Designing a minibinder for ribosomal protein uS11

The target is small ribosomal subunit protein uS11 from Salinibacter ruber.

Target sequence: MADGDDRGGKRTPQKKNVVVESNGRAYVKATFNNVIVTLTDQYGNTISWASAGKMGFKGSRKNTPYAAQKAGESAANEAYELGLRRVDVYVKGPGSGREGAIRAMSESGLEVASIRDVTPLPHNGCRPPKRRRV

Starting binder: SEEFVKRFLEDFVELMEENGIKVEVDDDVVTFTASLHSDQKIKDLAYDILDILIEKYNLSYDEGKAIFNEYFGDTIETIEWIKEDMKKNQ

In silico complex, binder last:
């Protein structure tokens, strides 16, 4: 398994679909706005991600237990189809949405091997929109 | 206005789907899902979609920033979280 990207010997007629390693990582971030589930290989390369939030007043989103379930389910289904089977879970953020997402990933077929809550100081990497400044 | 928000969301969803991001709506929960996008592709997409919508709807800076943070901010922060986590484990 020198490169970790073994396509099973390429004996089949070809498909352009990618097959990923069975072991990977899950990053679950819950905020007031949404729940984000990102599934990666062991090297941090993203396999799938999902972001969910209930639409509220004036189009705002918010984290709810059902949104957490949808994010976990949607990301896990995509990654499972690509070959992911087992994840170490890293969780950041407040609230019960984290549990819902983890449960949904497990119910979608992923084995949850470990769970670690890693809530560091807040970090915002977003840039402001261009073309307008105060 | 509520009509503005509905039209904006319809455009937003259309742009997401045109760029390979699956969108599901169920019981007012909107779920965005994608696979096999690189981190840079996700970032570029987020800014490109937002720039288009800011121009189309003539949004103020504060309006554009709020929408960006609502839909993309946490996704972008997660990409950076994964990068930092991988650096610590090398």
């Amino acid at each position: 398994m020198a490169d970790g990207d073994d396509r099973g010997g390429k004996r089949t007629p070809q498909k352009k679909n990618v097959v990923v390693e069975s072991n990977g990582r899950a990053y679950v971030k819950a905020t007031f706005n949404n729940v984000i589930v990102t599934l990666t290989d062991q090297y941090g390369n993203t396999i799938s991600w999902a972001s969910a939030g209930k639409m509220g007043f004036k189009g705002s989103r918010k984290n709810t237990p059902y949104a957490a379930q949808k994010a976990g389910e949607s990301a896990a289904n995509e990654a499972y189809e690509l070959g992911l089977r087992r994840v170490d879970v890293y969780v950041k953020g407040p609230g019960s949405g984290r549990e819902g997402a983890i449960r949904a990933m497990s119910e979608s077929g992923l084995e949850v091997a470990s769970i670690r809550d890693v809530t560091p100081l807040p970090h915002n990497g977003c840039r402001p929109p261009k073309r307008r400044r105060v | 206005s509520e009509e503005f928000v509905k039209r904006f969301l319809e455009d937003f969803v259309e742009l997401m789907e045109e760029n390979g991001i699956k969108v599901e709506v169920d019981d007012d929960v909107v779920t965005f899902t994608a696979s096999l996008h690189s981190d840079q592709k996700i970032k570029d997409l987020a800014y490109d979609i937002l720039d288009i919508l800011i121009e189309k709807y003539n949004l103020s800076y504060d309006e554009g920033k709020a929408i960006f943070n609502e839909y993309f901010g946490d996704t972008i922060e997660t990409i950076e979280w994964i990068k930092e986590d991988m650096k610590k484990n090398q």

All structures and binding outcomes here are computed, and none has been measured.

Step 1. Does S35G+H37M+E70D+N89Q weaken or strengthen binding? Prediction: it strengthens binding, and this design becomes the baseline.

In the binder's third helix, E70 lay against target S60 and R61. The shorter aspartate instead hydrogen-bonds to target N33 and, through its backbone, N34. Binder positions 35, 37 and 89 only graze the target before and after. Position 70 changes its contacts most, but the four substitutions share the credit.

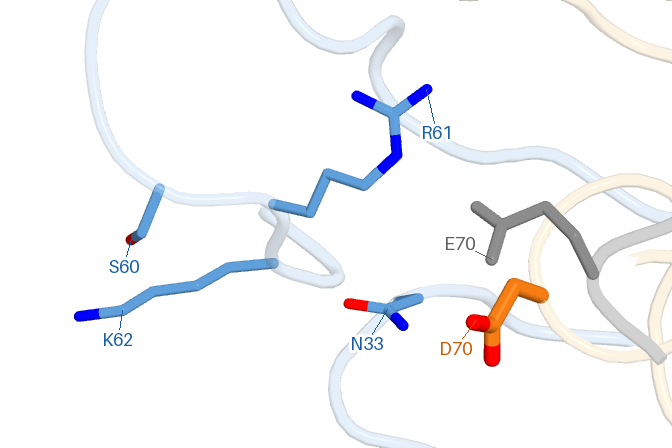
E70D with target N33, S60, R61 and K62, showing the old side chain in gray, the new in orange and the target in blue. These views use one predicted model apiece and draw its polar contacts as dashes; the text counts only contacts that most of the models share.

Step 2. Does V13Y+D27P+K65L leave affinity intact? Prediction: no, it drops sharply, and the baseline stays.

None of these positions, in the binder's first helix, a loop and the third helix, had a lasting target contact. The variant cannot be placed reliably on the target, so contacts cannot explain the loss.

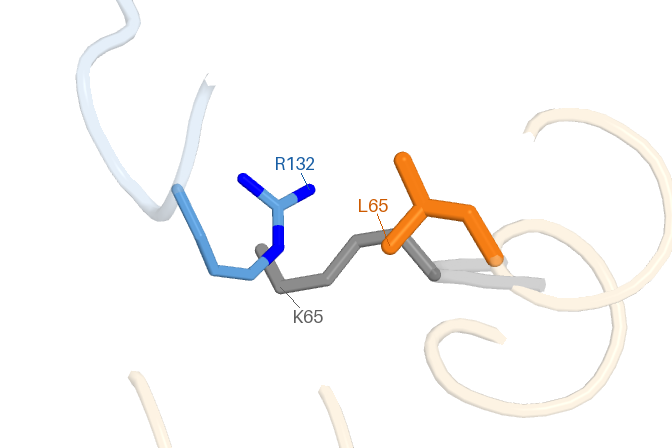
K65L near target R132, with the old binder overlaid on the new pose.

Step 3. Does Q89T help, hurt or make no difference? Prediction: no real difference, so Q89 stays.

Near the binder's C-terminus, threonine turns a glancing contact with target R25 into packing and a hydrogen bond. Elsewhere, binder D39 loses its bond to target T46, so gains and losses may cancel.

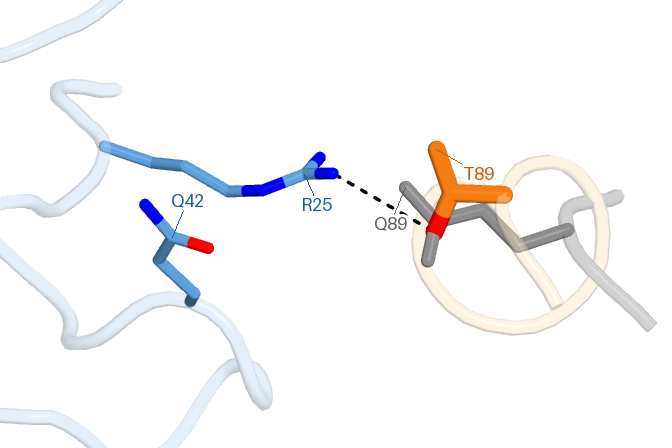
Q89T with target R25 and Q42.

Step 4. Does W81V weaken or strengthen binding? Prediction: it weakens binding, so W81 stays.

From the third helix, the broad tryptophan ring covers target Y27, V28, K29, Y90, V91, K92 and V118. Valine reaches only target Y27, V118 and L121, and the binder shifts. It is probably too small to cover this patch of sheet.

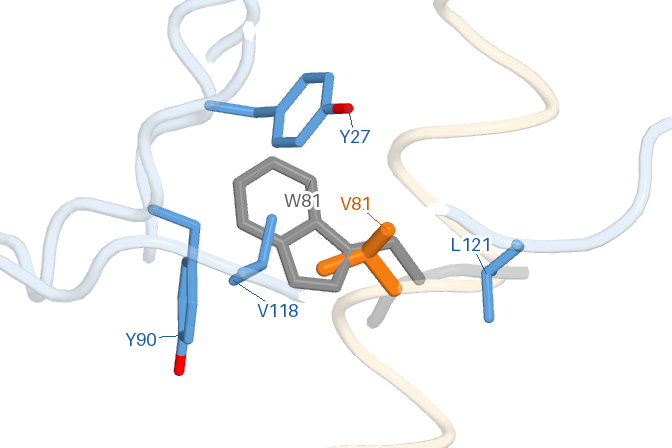
W81V with target Y27, Y90, V118 and L121, the old binder overlaid on the new pose.

Step 5. Does V13Y+D27P+A46F leave affinity unchanged? Prediction: no, it increases, and all three join the baseline.

None of the old residues engaged the target. Now the pose shifts, binder Y13 hydrogen-bonds to the backbone of target M55, and F46 in the binder's second helix rests against the aromatic target W49. Binder P27 still has no partner. Two of these substitutions also appeared in step 2, suggesting that K65L was harmful there, that A46F compensates here, or both.

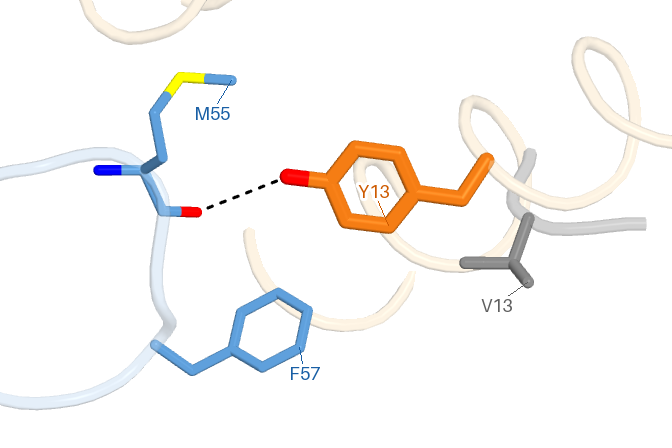
V13Y with target M55 and F57, the old binder overlaid on the new pose.

Step 6. Is M37Q+E77W+T78V helpful, harmful or neutral? Prediction: neutral, and the baseline stands.

Binder loop residue 37 bonds to target T46 through its backbone, which glutamine can do equally well. In the third helix, W77 trades a salt bridge with target K29 for packing against K29 and K92, while binder V78 settles against target K29, I36 and T38. The extra packing may offset the lost charge pair.

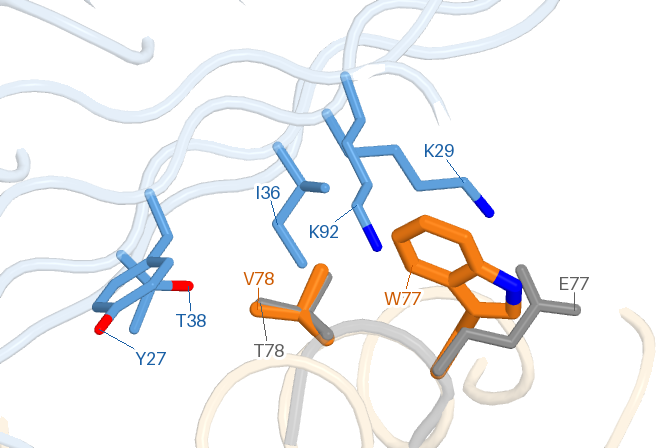
T78V and E77W with target Y27, K29, I36, T38 and K92.

Step 7. Does I82K weaken or strengthen binding? Prediction: neither, so I82 stays.

This third-helix isoleucine touches target Y27 and G44. Lysine keeps the Y27 contact, reaches target T40, and hydrogen-bonds to T46 and the G44 backbone. Its long hydrocarbon stem plausibly stands in for isoleucine.

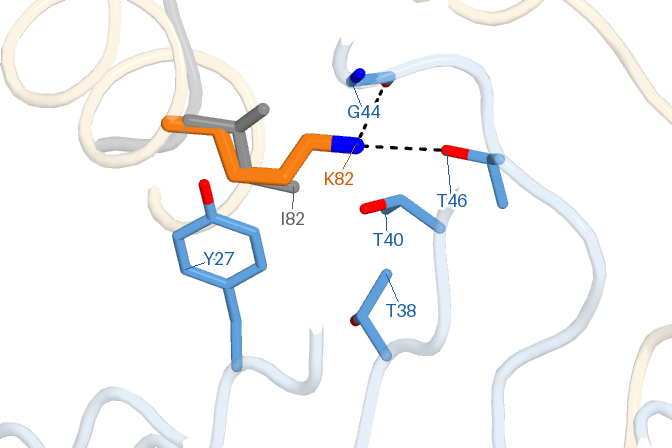
I82K with target Y27, T38, T40, G44 and T46.

Step 8. Does E10N leave affinity intact? Prediction: yes, it holds steady, and the baseline is unchanged.

The first-helix glutamate had no regular partner, whereas asparagine leans on target F57. A small polar side chain probably gains little from touching an aromatic ring.

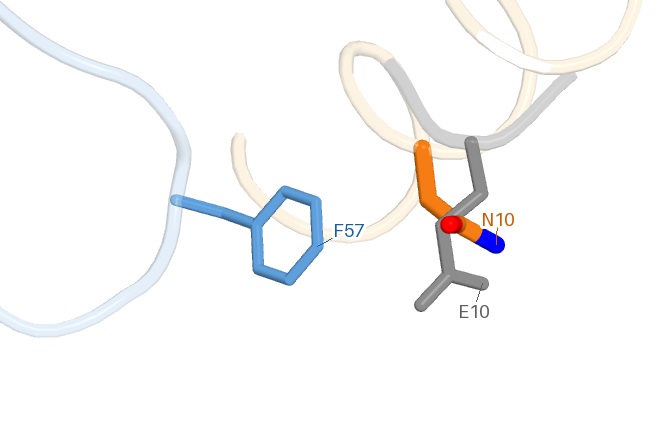
E10N with target F57.

Step 9. Does M86I help, hurt or make no difference? Prediction: no real difference, so M86 stays.

Late in the third helix, both side chains lie against target R25, Y43 and G44. Either hydrophobic shape seems adequate for this surface.

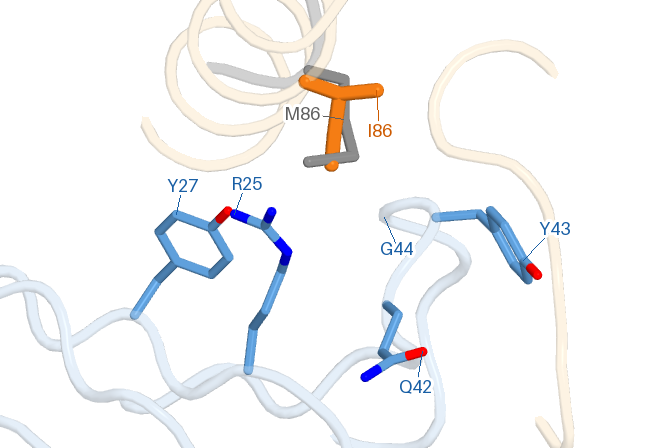
M86I with target R25, Y27, Q42, Y43 and G44.

Step 10. Does L36G weaken or strengthen binding? Prediction: neither, and L36 remains.

Removing this loop side chain gives up packing against target D41 and N45, but glycine forms a backbone hydrogen bond with target T46. Its flexibility may allow one interaction to replace the other.

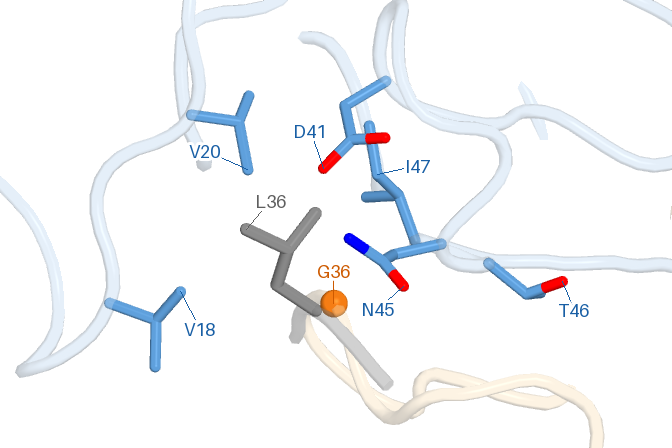
L36G with target V18, V20, D41, N45, T46 and I47.

Step 11. Does D74L leave affinity intact? Prediction: yes, it is about the same, and D74 remains.

The third-helix aspartate forms a salt bridge with target K29 and a hydrogen bond with N34. Leucine instead nestles against target K29, N34, V35 and I36. This site appears to accept either polar pairing or nonpolar coverage.

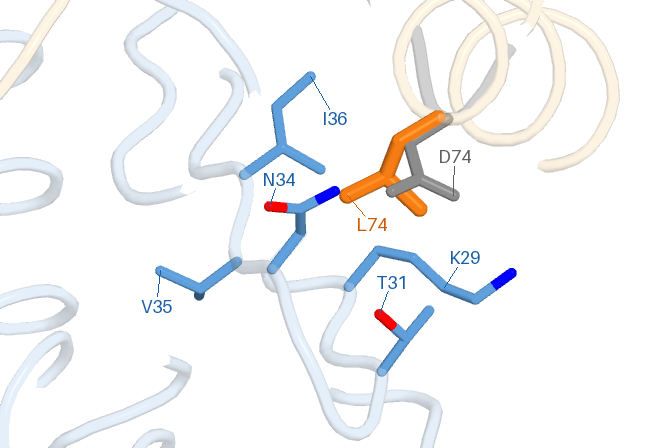
D74L with target K29, T31, N34, V35 and I36.

Step 12. Is D39Q helpful, harmful or neutral? Prediction: helpful, and Q39 joins the baseline.

In the second helix, aspartate only brushed target G44. The longer, neutral glutamine hydrogen-bonds to that residue's backbone and to target T46. The gain could come from those bonds or from removing a poorly paired negative charge.

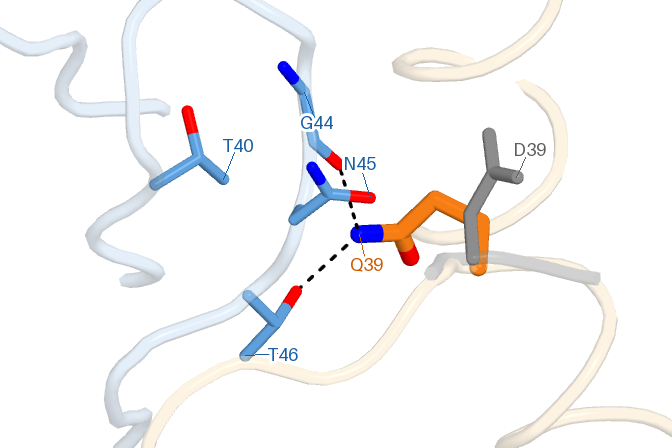
D39Q with target T40, G44, N45 and T46.

Step 13. Does Y13I+E77H+T78Y weaken or strengthen binding? Prediction: it weakens binding greatly, and none is kept.

Binder I13 lacks tyrosine's hydroxyl and loses the bond to target M55. Binder H77 replaces the salt bridge to target K29 with a hydrogen bond and packing, and Y78 brings a bulky ring against target K29 and I36. Binder F32 and Y71 also lose touch with target M55. Since step 6 tolerated losing the salt bridge, a looser hold on M55 or crowding at binder position 78 seems likelier, though neither is isolated.

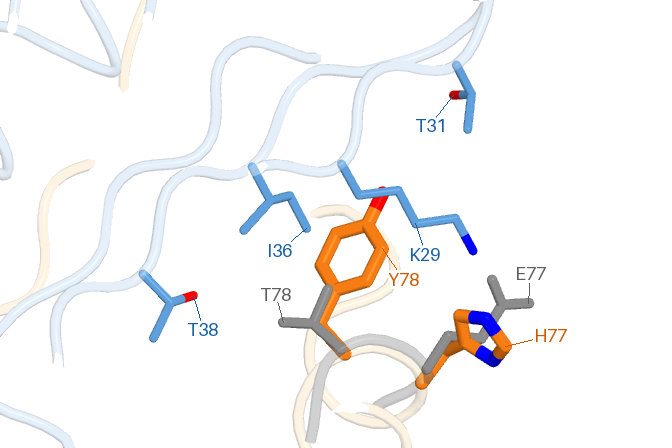
T78Y and E77H with target K29, T31, I36 and T38.

Step 14. Does F46L leave affinity intact? Prediction: yes, it barely moves, and F46 stays.

The smaller leucine loses the second-helix contact with target W49, so that contact looks dispensable, perhaps because other binder residues also cover the ring. Binder Y13 meanwhile moves its hydrogen bond from target M55 to K54.

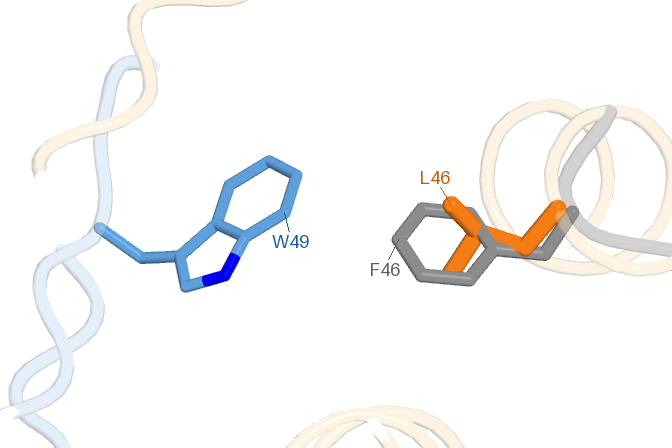
F46L with target W49.

Step 15. Does D28N+L36G+D62E+M86I help, hurt or make no difference? Prediction: no real difference, and the baseline stands.

Binder loop residue 28 moves from target R61 to Y66 and A67, while position 62 in the third helix stays out of contact. Binder G36 and I86 make the same contacts as in steps 10 and 9, where each was neutral alone.

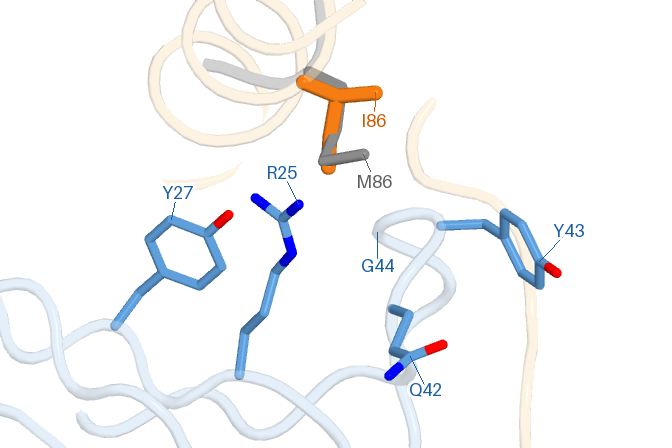
M86I with target R25, Y27, Q42, Y43 and G44.

Step 16. Does P27D+T78M+Q89N weaken or strengthen binding? Prediction: neither, so none is kept.

Binder D27 gains a salt bridge to target K58, and binder M78 spreads over target Y27, K29, I36 and T38, where threonine made little contact. However, binder N89 draws back from target R25, and binder D74 loses its salt bridge to target K29. These changes may balance out.

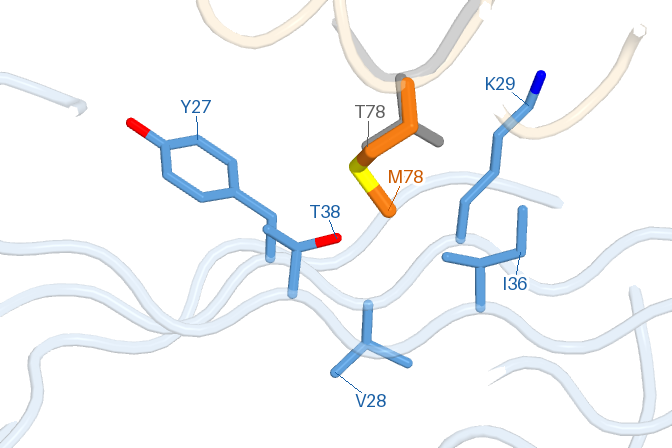
T78M with target Y27, V28, K29, I36 and T38.

Step 17. Does Q39A leave affinity intact? Prediction: yes, it holds steady, and Q39 stays.

Alanine gives up the hydrogen bonds to target G44 and T46 at no evident cost. This suggests that step 12 owed more to removing aspartate than to adding bonds, although a new salt bridge between binder E17 and target R11 could be compensating.

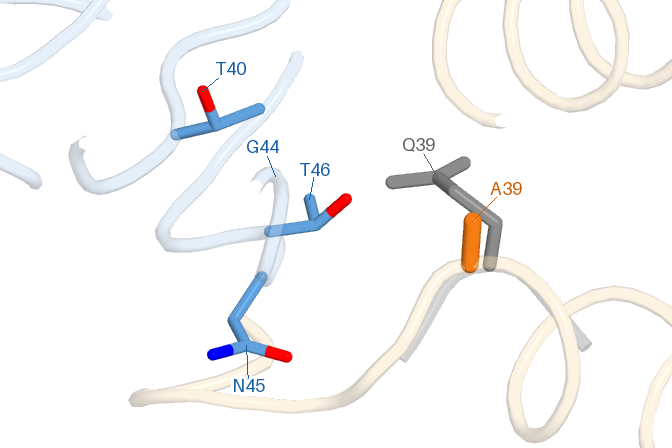
Q39A with target T40, G44, N45 and T46.

The best design overall is the baseline from step 12, carrying V13Y+D27P+S35G+H37M+D39Q+A46F+E70D+N89Q. It is predicted to bind far better than the start, and its interface is modelled with confidence.

Final binder: SEEFVKRFLEDFYELMEENGIKVEVDPDVVTFTAGLMSQQKIKDLFYDILDILIEKYNLSYDEGKAIFNDYFGDTIETIEWIKEDMKKQQ

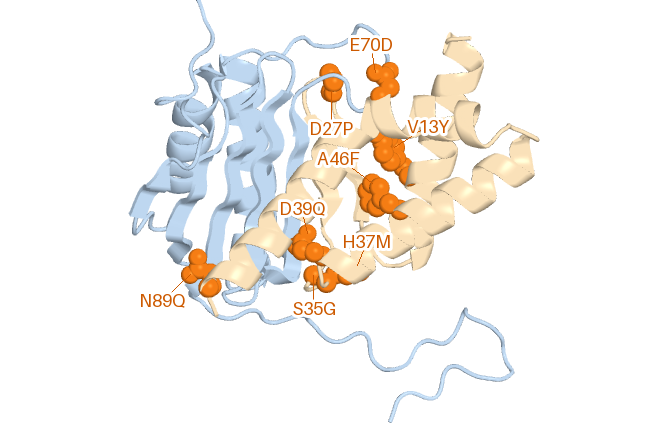
The final complex, with the target in pale blue, the binder in pale orange and side chains that differ from the start as orange spheres.

So what does uS11 want from a binder? The predictions favor a strand and loop, binder residues 30 to 37, that pair backbone to backbone with target S51, W49, I47 and T46. Hydrophobic side chains surround this pairing: binder M16, I21, F32 and I42 cover target W49, while binder V30, F32, Y71 and F72 cover target M55. The best design also reaches M55 with a tyrosine at binder position 13, though that substitution is never tested alone.

Along the third helix, the predictions favor a large aromatic at 81, where tryptophan spans the target's sheet. Binder D85 pairs with target R25 and Y27, and position 86 takes either methionine or isoleucine. The acids at binder 74 and 77 suit target K29, yet either can give way to nonpolar packing. In the second helix, position 39 does best uncharged.

The predictions argue against a small residue at binder position 81 and an aspartate at 39. They also suggest caution with K65L, Y13I, E77H and T78Y, which appear only in combinations that fare much worse. An added contact alone is a poor guide, since many leave predicted affinity where it was.